# Antibody side-chain replacements against a recombinase-like domain

The surface covered by this antibody Fv comprised a largely hydrophobic patch between helices and, beside it, a loop running into acidic residues. The target was a recombinase-like domain-containing protein from Alphaproteobacteria. All structures and binding effects described here came from computation, and none was measured.

Target sequence: MSDIHSRLRNQSLGRPLTPEERALADALEAIFRTGTADFEELARALERDRVQRPSGAVGAWSAAVLEQELARINTSLDQAYAENGIGA

Starting antibody: VH: DVKLVESGGGLVKLGGSLKLSCAASGFNFYLTHMSWVRQTPEKRLELVATIYIVFNIIYHPDTMKGRFTISRDNAKNTLYLQMSSLKSEDTALYYCARQDNSLTLAIGYWGQGTTLTVSS VL: DVVMTQTPLSLPVSLGDPASISCRSSQSVVNSNGNTLLHWYLQKPGQSPKLLIYKASNRASGVPDKFSGSGSGTDFTLKISRVEAEDQGVYFCSQSVGPLITFGGGTKLEIK

Computed backbone of the complex, before any changes:
Amino acid sequence: MSDIHSRLRNQSLGRPLTPEERALADALEAIFRTGTADFEELARALERDRVQRPSGAVGAWSAAVLEQELARINTSLDQAYAENGIGA
Amino acid sequence: DVKLVESGGGLVKLGGSLKLSCAASGFNFYLTHMSWVRQTPEKRLELVATIYIVFNIIYHPDTMKGRFTISRDNAKNTLYLQMSSLKSEDTALYYCARQDNSLTLAIGYWGQGTTLTVSS
Amino acid sequence: DVVMTQTPLSLPVSLGDPASISCRSSQSVVNSNGNTLLHWYLQKPGQSPKLLIYKASNRASGVPDKFSGSGSGTDFTLKISRVEAEDQGVYFCSQSVGPLITFGGGTKLEIK
């Protein structure tokens, strides 16, 4: 029923992903399908695949960099959700 | 302290709907892979759905597709399972589970579970 | 689907004896990075499952060294060097190669 989809909107991102964020999401999904989820292994795969950092910062991927990039994105998405969320 | 507390289970008739919740605390929820795993009366463990980190990348087994929807609210540290078109074989104990990146997606933490009973 | 087959389904053991549980997967559980994504869980009576062994042979935090895991490819073994009453419960193997995790049917270990 349509009610299920409207009730699940609370997981909504609050804004569209940027092209760089979408590229990271697509890359991570492909890597996850191999069963890889360890951040050090993810970082090595992202580096091998030349995935760009969504922040625009220069430097190689590492587990720490991946965590920082995800934290920055989560903060931005939480802010957008608070401003534009369901029922706002 | 990592804590996972499920709620929302109960008795539901065939074809009904129910939403389960899992309150998470003690870790950076948005950085984690979360799953719902159920244990049947025969004690078998079955993945119901998994949802990966902040981007809400979702996977369901084919047998669950279309009837069950996993979701998360990272601002509230809460995992959800929306269930519909319930069948008798959906009777089970439903666990909230955290898959740990440092353990290569092994489930490092399980909640205590919430019971769904589907009656005719 | 990766099918996980455990044997035996029931394992009565005398107190203090060793125990061995087998797990076979229908296809390789080694990922593209060479990691073996095979895990073992113990569910004691009345409790939730708890991680025992990850990546085939690594003990989880707090797990005694009497538990050891081995194997490769599709054939895996969990060994308990000396079974105690607190080791009773159902042991599950599991794979996490793809996002659709699957579990073995379980092995119930009991003191006879």
């Amino acid at each position: 029923m349509s009610d299920i989809h409207s009730r699940l909107r609370n997981q909504s991102l609050g804004r569209p992903l940027t092209p760089e964020e979408r590229a990271l999401a697509d890359a991570l999904e492909a890597i996850f399908r191999t069963g890889t989820a360890d951040f050090e292994e993810l970082a090595r795969a992202l580096e091998r695949d030349r995935v760009q950092r969504p922040s625009g910062a220069v430097g190689a991927w590492s587990a720490a960099v991946l965590e920082q990039e995800l934290a920055r994105i989560n903060t931005s998405l939480d802010q957008a959700y608070a401003e534009n969320g369901i029922g706002a | 302290d990592v804590k996972l507390v499920e709620s929302g289970g109960g008795l539901v008739k065939l074809g009904g709907s129910l939403k389960l919740s899992c309150a998470a605390s003690g870790f950076n929820f948005y950085l984690t892979h979360m799953s719902w795993v159920r244990q049947t009366p025969e004690k078998r463990l079955e993945l119901v759905a998994t949802i990966y980190i902040v981007f809400n990348i979702i996977y369901h087994p084919d047998t669950m597709k279309g009837r069950f929807t996993i979701s998360r609210d990272n601002a509230k540290n809460t995992l959800y399972l929306q269930m519909s078109s319930l069948k008798s074989e959906d009777t089970a104990l439903y666990y909230c589970a955290r898959q740990d990146n440092s353990l290569t997606l092994a489930i490092g933490y399980w909640g205590q579970g919430t019971t769904l009973t589907v009656s005719s | 689907d990766v099918v996980m087959t455990q044997t035996p389904l029931s394992l009565p053991v005398s107190l203090g004896d060793p125990a061995s549980i087998s797990c076979r997967s229908s296809q390789s559980v080694v990922n593209s990075n060479g990691n073996t994504l095979l895990h073992w869980y113990l569910q004691k009576p009345g409790q939730s499952p708890k991680l025992l062994i990850y990546k085939a042979s690594n003990r989880a935090s707090g797990v005694p060294d009497k538990f050891s895991g081995s194997g490769s490819g599709t054939d895996f073994t969990l060994k308990i060097s000396r079974v105690e009453a607190e080791d009773q419960g159902v042991y599950f193997c599991s794979q996490s190669v793809g996002p659709l995790i699957t579990f073995g049917g379980g092995t119930k270990l009991e003191i006879k």

Numbering runs sequentially along each chain. Antibody residues are marked heavy or light, and all others belong to the target.

At the start, heavy CDR-H1 and CDR-H2 lay across the helices, with heavy Phe55 among their aliphatic side chains and heavy His33, Tyr52 and Ile53 against Phe32. CDR-H3 and light CDR-L1 met the loop from Gly35 to Ala37. Each step made one replacement in the running best, initially this starting antibody.

## Step 1: heavy Ile57 to Leu

Heavy Ile57 to Leu brought no predicted departure from the running best in affinity. The isoleucine, in CDR-H2, had packed against Glu29, whereas the leucine only grazed Ala25. That contact apparently contributed little, and isoleucine stayed.

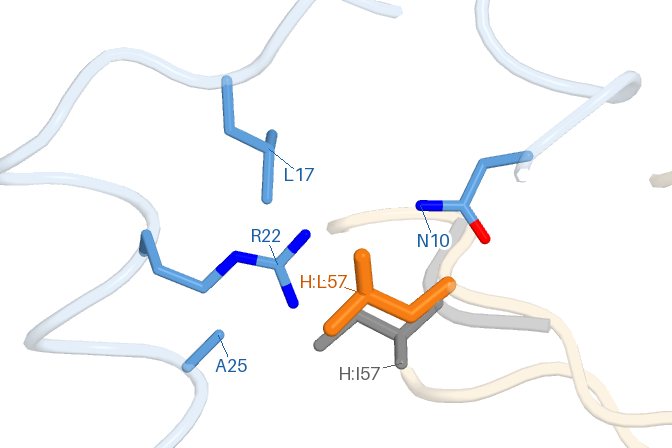
Heavy Ile57 to Leu near Leu17, Arg22 and Ala25, with the old side chain gray, the new one orange and target residues blue, as in all close-ups. Only one of the repeated predictions is pictured each time, with dashes for its possible hydrogen bonds; the text counts only contacts that most of the models share.

## Step 2: heavy Leu31 to Val

Heavy Leu31 to Val was expected to weaken the complex. In CDR-H1, the leucine had rested on Glu67 and Leu70. The variant could not be placed with confidence, so its contacts were unknown, but valine is shorter and may have failed to reach that helix. Leucine was retained.

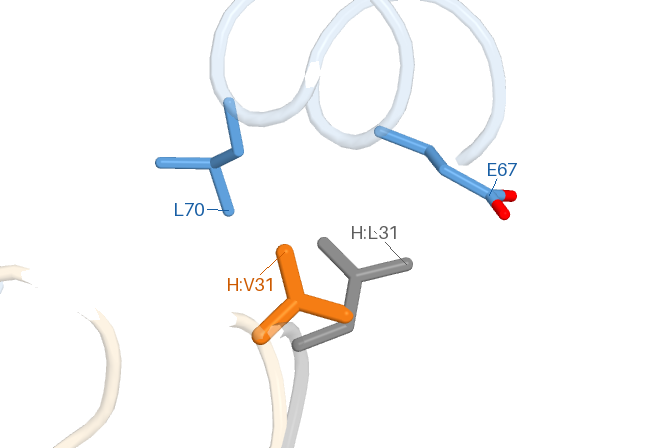
Heavy Leu31 to Val, overlaid on the earlier pose beside Glu67 and Leu70.

## Step 3: heavy Asn101 to Tyr

Predicted binding after heavy Asn101 to Tyr was weaker. This CDR-H3 asparagine had fitted against Ala37 and Phe39. Again no reliable pose emerged, leaving only the suspicion that a phenol ring was too bulky so close to the loop. The replacement was dropped.

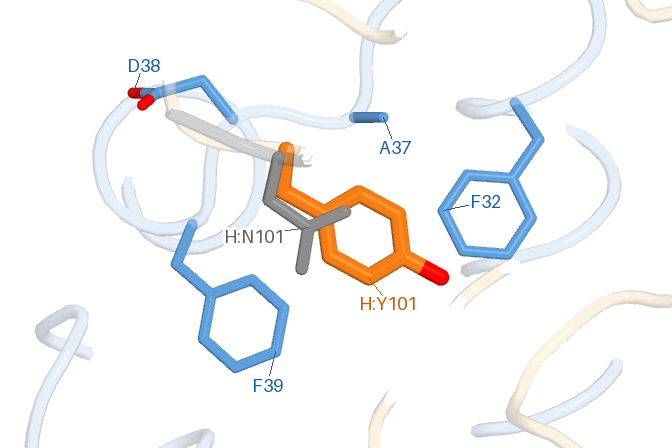
Heavy Asn101 to Tyr, overlaid on the earlier pose near Phe32, Ala37, Asp38 and Phe39.

## Step 4: heavy Tyr30 to Val

In the heavy Tyr30 to Val variant, modelled recognition of the target was poorer. The CDR-H1 tyrosine had covered Ala71 and Asn74, while valine reached only Asn74. The pose shifted, separating heavy Val54 from Asn74 and heavy Phe55 from Leu28. A short, branched side chain seemed to seat the neighbouring loop less well, and tyrosine stayed.

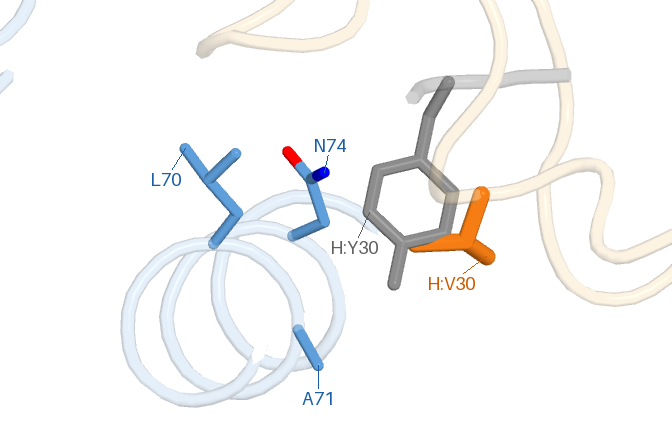
Heavy Tyr30 to Val beside Leu70, Ala71 and Asn74.

## Step 5: light Leu37 to Asn

According to the prediction, the light Leu37 to Asn variant bound far better than the running best. The CDR-L1 leucine had simply leaned on Gly35, whereas asparagine hydrogen-bonded to its backbone. Light Asn31 gained a bond to the same backbone, and light Asn33 now packed against Glu41 and hydrogen-bonded to it.

Glycine has no side chain to bury and leaves its peptide groups accessible, which probably explained why an amide suited it better than a hydrocarbon. This variant became the running best.

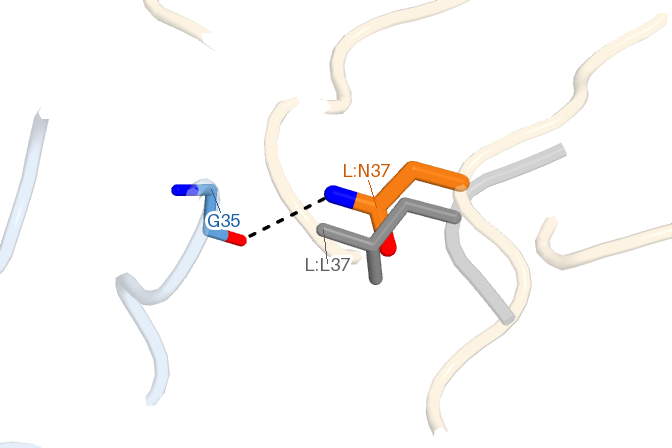
Light Leu37 to Asn beside Gly35.

## Step 6: heavy Leu31 to Ala

With heavy Leu31 to Ala, computed binding got much worse. By now the leucine touched Phe39 as well as Glu67 and Leu70, and alanine made no lasting contact. Heavy Asn101 came off Ala37 and light Asn37 lost its Gly35 bond, although heavy Ile53 gained Leu70 and light Asn31 bonded to Glu41. Together with the valine result, this suggested that the position needed leucine's reach, so leucine remained.

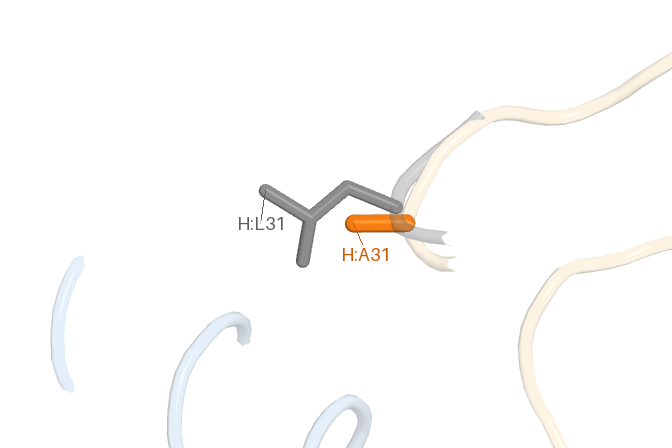
Heavy Leu31 to Ala, with the earlier antibody overlaid on the new pose and no target residue near enough to draw.

## Step 7: heavy Ile58 to Arg

The affinity forecast for heavy Ile58 to Arg was a steep decline from the running best. This CDR-H2 isoleucine had no persistent target contact. Arginine formed a salt bridge with Asp78 and a backbone-to-backbone hydrogen bond with Ser12, but in a shifted pose. Heavy Phe55 gained Glu21 while losing Leu28, heavy Val54 left Asn74, and heavy Ile57 lost a contact with Phe32. The new polar interactions apparently could not pay for the disturbed packing, and the replacement was discarded.

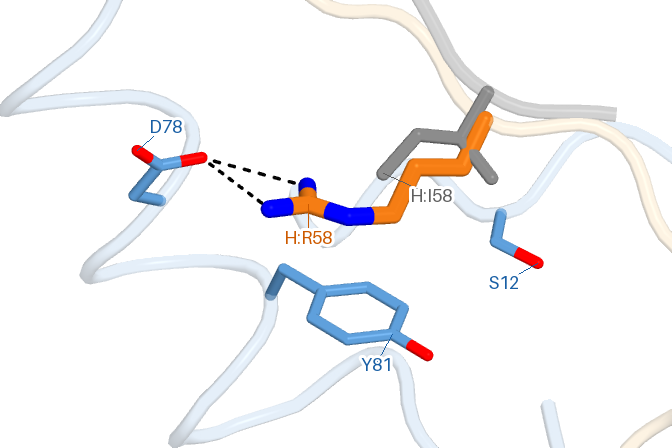
Heavy Ile58 to Arg near Ser12, Asp78 and Tyr81, with the earlier antibody overlaid on the new pose.

## Step 8: heavy Phe55 to Tyr

Heavy Phe55 to Tyr was expected to loosen the complex. The phenylalanine had nestled among Leu17, Leu24, Ala25, Leu28, Leu70 and Ile73, of which tyrosine kept only Leu17 and Ile73. Heavy Arg72 gained a backbone bond with Ser12, while light Asn33 stopped packing on Glu41. Burying a hydroxyl among aliphatic groups is costly, which probably kept the ring from settling in. Phenylalanine stayed.

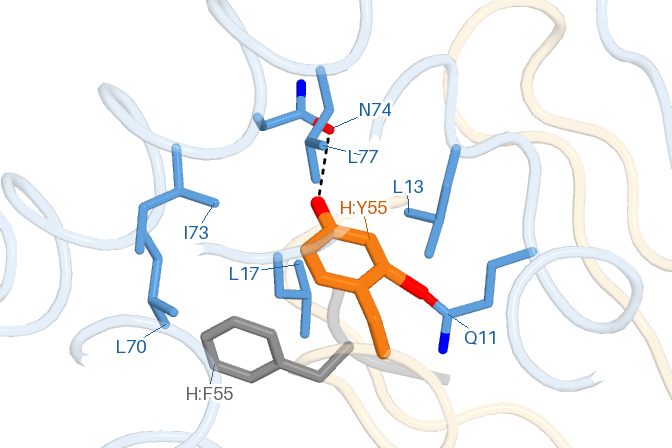
Heavy Phe55 to Tyr among target residues including Leu17, Leu70, Ile73 and Leu77.

## Step 9: heavy Tyr30 to Gln

Modelled binding after heavy Tyr30 to Gln was about the same. Packing on Ala71 and Asn74 gave way to a hydrogen bond with Asn74 involving backbone, and the pose shifted. Heavy Leu31 traded Phe39 for Ala71, heavy His33 engaged Ala37, and heavy Ile53 and Val54 lost Phe32 and Asn74 respectively. The gains seemed to offset the losses, as they had not with valine, so a ring was not essential here. Tyrosine was nevertheless retained.

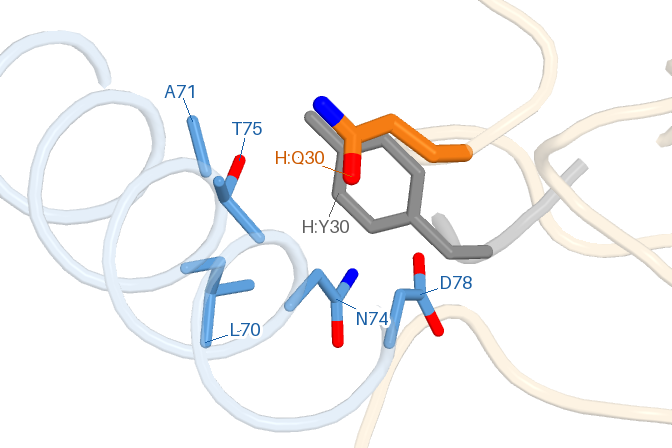
Heavy Tyr30 to Gln near Leu70, Ala71 and Asn74.

## Step 10: heavy His33 to Asp

In the heavy His33 to Asp variant, predicted recognition was far poorer. The CDR-H1 histidine had packed against Phe32, and the variant yielded no trustworthy pose. Aspartate removed a ring and would have put a charge against a hydrophobic side chain, a plausible cause of the loss. It was not kept.

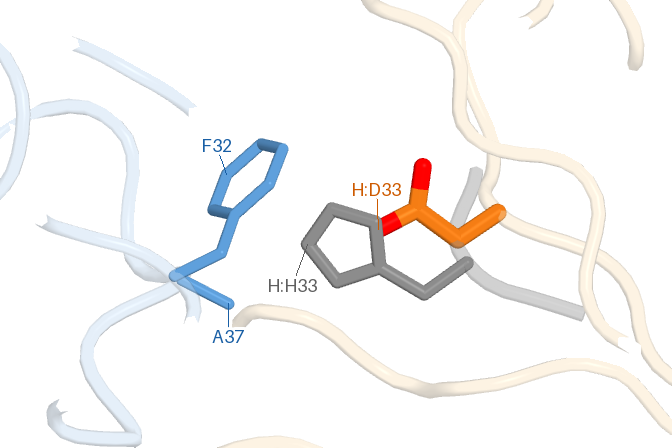
Heavy His33 to Asp near Phe32 and Ala37.

## Step 11: heavy Thr104 to Glu

By the prediction, the heavy Thr104 to Glu variant bound better than the running best. The CDR-H3 threonine had made no stable contact, while the longer glutamate hydrogen-bonded to the backbone of Ala37 and Asp38. Light Ser32 gained bonds to Thr34, and light Asn33 and Asn35 lost theirs to Glu41. A carboxylate is a good acceptor for backbone NH groups, which may explain its success even beside acidic residues. The glutamate joined light Asn37 in the running best.

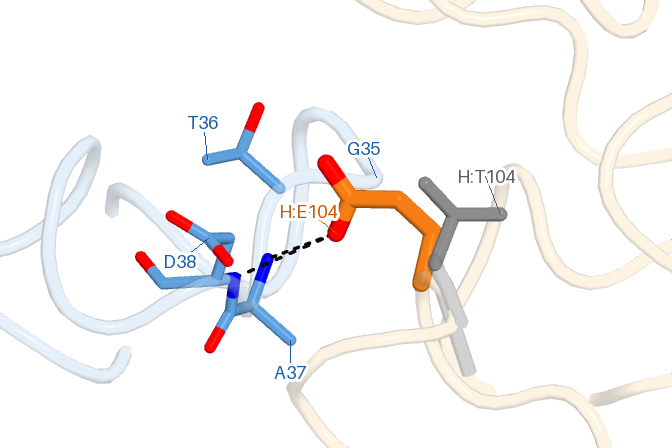
Heavy Thr104 to Glu beside Gly35, Thr36, Ala37 and Asp38.

## Step 12: heavy His33 to Phe

As for heavy His33 to Phe, computed binding got better. Both rings packed on Phe32, but phenylalanine offered a larger, nonpolar face, a likely advantage that also fitted the aspartate result. Heavy Tyr59 gained a bond to the Glu29 backbone and light Asn33 recovered Glu41. Against that, heavy Ile53 left Phe32, light Ser32 lost its Thr34 bonds, and heavy Glu104 came close to the like-charged Glu41. This replacement was carried forward too.

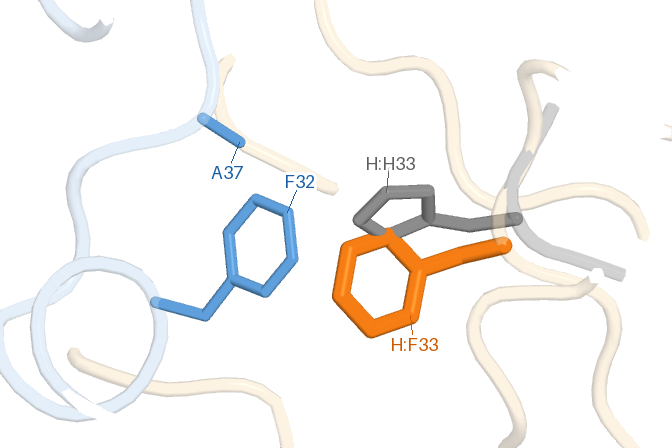
Heavy His33 to Phe near Phe32 and Ala37.

## Step 13: heavy Phe55 to Met

Predicted affinity for heavy Phe55 to Met was essentially level with the running best. Methionine kept Leu24, Ala25 and Ile73 but gave up Leu17, Leu28 and Leu70, while heavy Tyr52 replaced heavy Tyr30 against Leu70. Since methionine was tolerated and tyrosine was not, nonpolar character seemed to matter more than aromaticity. Phenylalanine remained.

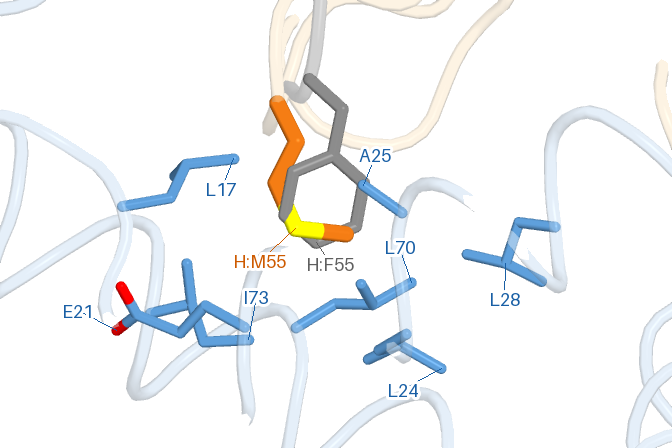
Heavy Phe55 to Met among Leu17, Leu24, Ala25, Leu28, Leu70 and Ile73.

## Step 14: heavy Leu105 to Val

Heavy Leu105 to Val was expected to weaken the complex greatly. The CDR-H3 leucine had packed on Ala37, whereas valine met Arg33 in a different pose altogether. Leucine may have helped hold the antibody in register, though its modest contact did not by itself explain so large an effect. Leucine stayed.

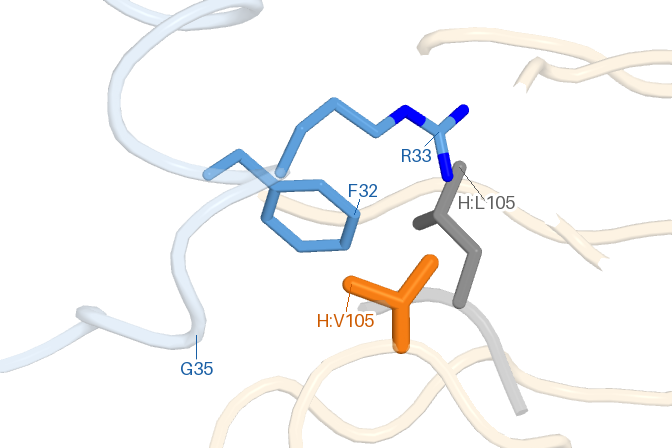
Heavy Leu105 to Val near Phe32, Arg33 and Gly35, with the earlier antibody overlaid on the new pose.

## Step 15: light Ser32 to Gln

Computed binding after light Ser32 to Gln was much the same. The CDR-L1 serine had only brushed Thr34 and Thr36, and glutamine packed on Thr34. This probably peripheral contact brought no evident benefit, so serine was retained.

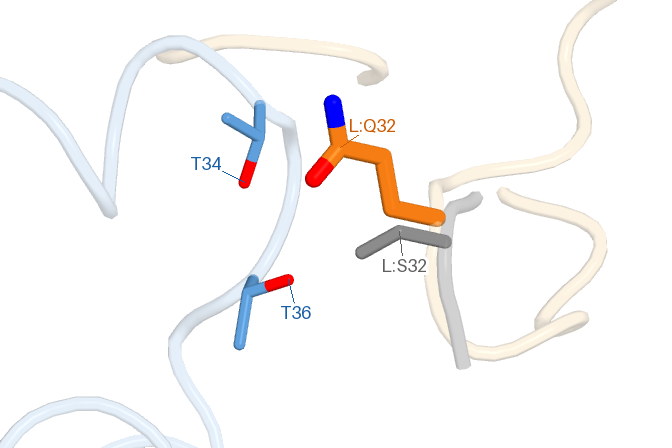
Light Ser32 to Gln beside Thr34 and Thr36.

## Step 16: light Asn37 to Leu

In the light Asn37 to Leu variant, modelled recognition was far poorer. Restoring the original leucine removed the Gly35 backbone bond, and the antibody adopted a different pose in which the leucine scarcely reached Arg33. The amide thus appeared to matter even with heavy Glu104 and Phe33 present, and it was kept.

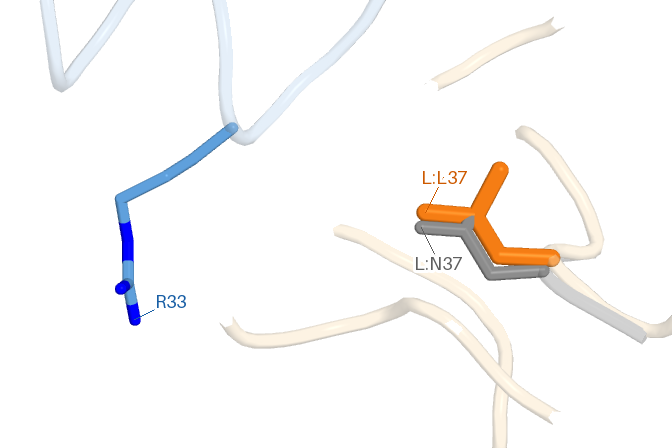
Light Asn37 to Leu near Arg33, with the earlier antibody overlaid on the new pose.

## The final design

The best design overall came from step 12 and combined light Leu37 to Asn, heavy Thr104 to Glu and heavy His33 to Phe. It was predicted to bind far better than the starting antibody, with a confidently modelled interface.

Final antibody: VH: DVKLVESGGGLVKLGGSLKLSCAASGFNFYLTFMSWVRQTPEKRLELVATIYIVFNIIYHPDTMKGRFTISRDNAKNTLYLQMSSLKSEDTALYYCARQDNSLELAIGYWGQGTTLTVSS VL: DVVMTQTPLSLPVSLGDPASISCRSSQSVVNSNGNTNLHWYLQKPGQSPKLLIYKASNRASGVPDKFSGSGSGTDFTLKISRVEAEDQGVYFCSQSVGPLITFGGGTKLEIK

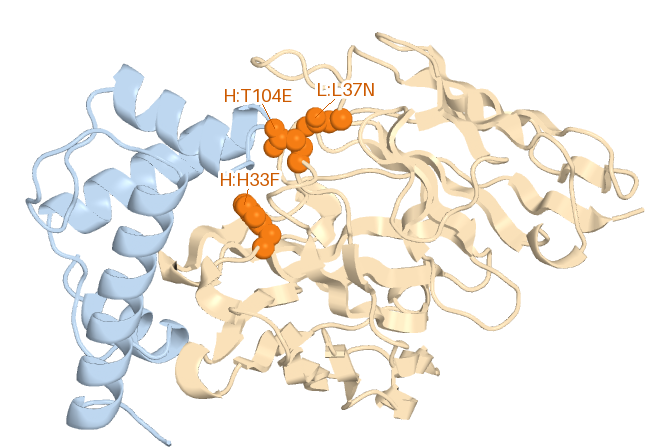
The final complex, with the target pale blue, the antibody pale orange and the side chains that differ from the start as orange spheres.

## What this target wants from a binder

On the helices, the predictions favored nonpolar side chains with enough reach: phenylalanine or methionine at heavy 55 in the aliphatic patch, leucine at heavy 31 against Phe39, Glu67 and Leu70, and phenylalanine at heavy 33 against Phe32. Heavy 30, beside Asn74, accepted tyrosine or glutamine.

Along the loop, they favored hydrogen bonds to the target backbone, from asparagine at light 37 to Gly35 and from glutamate at heavy 104 to Ala37 and Asp38. These worked alongside the compact heavy Asn101 and the packing of heavy Leu105 on Ala37.

They disfavored shortening the leucines at heavy 31 and 105, or placing valine at heavy 30, a hydroxyl at heavy 55, a negative charge at heavy 33, a bulky ring at heavy 101 or leucine at light 37. A new salt bridge, as from arginine at heavy 58, was also a poor predicted trade when it came with disrupted hydrophobic packing.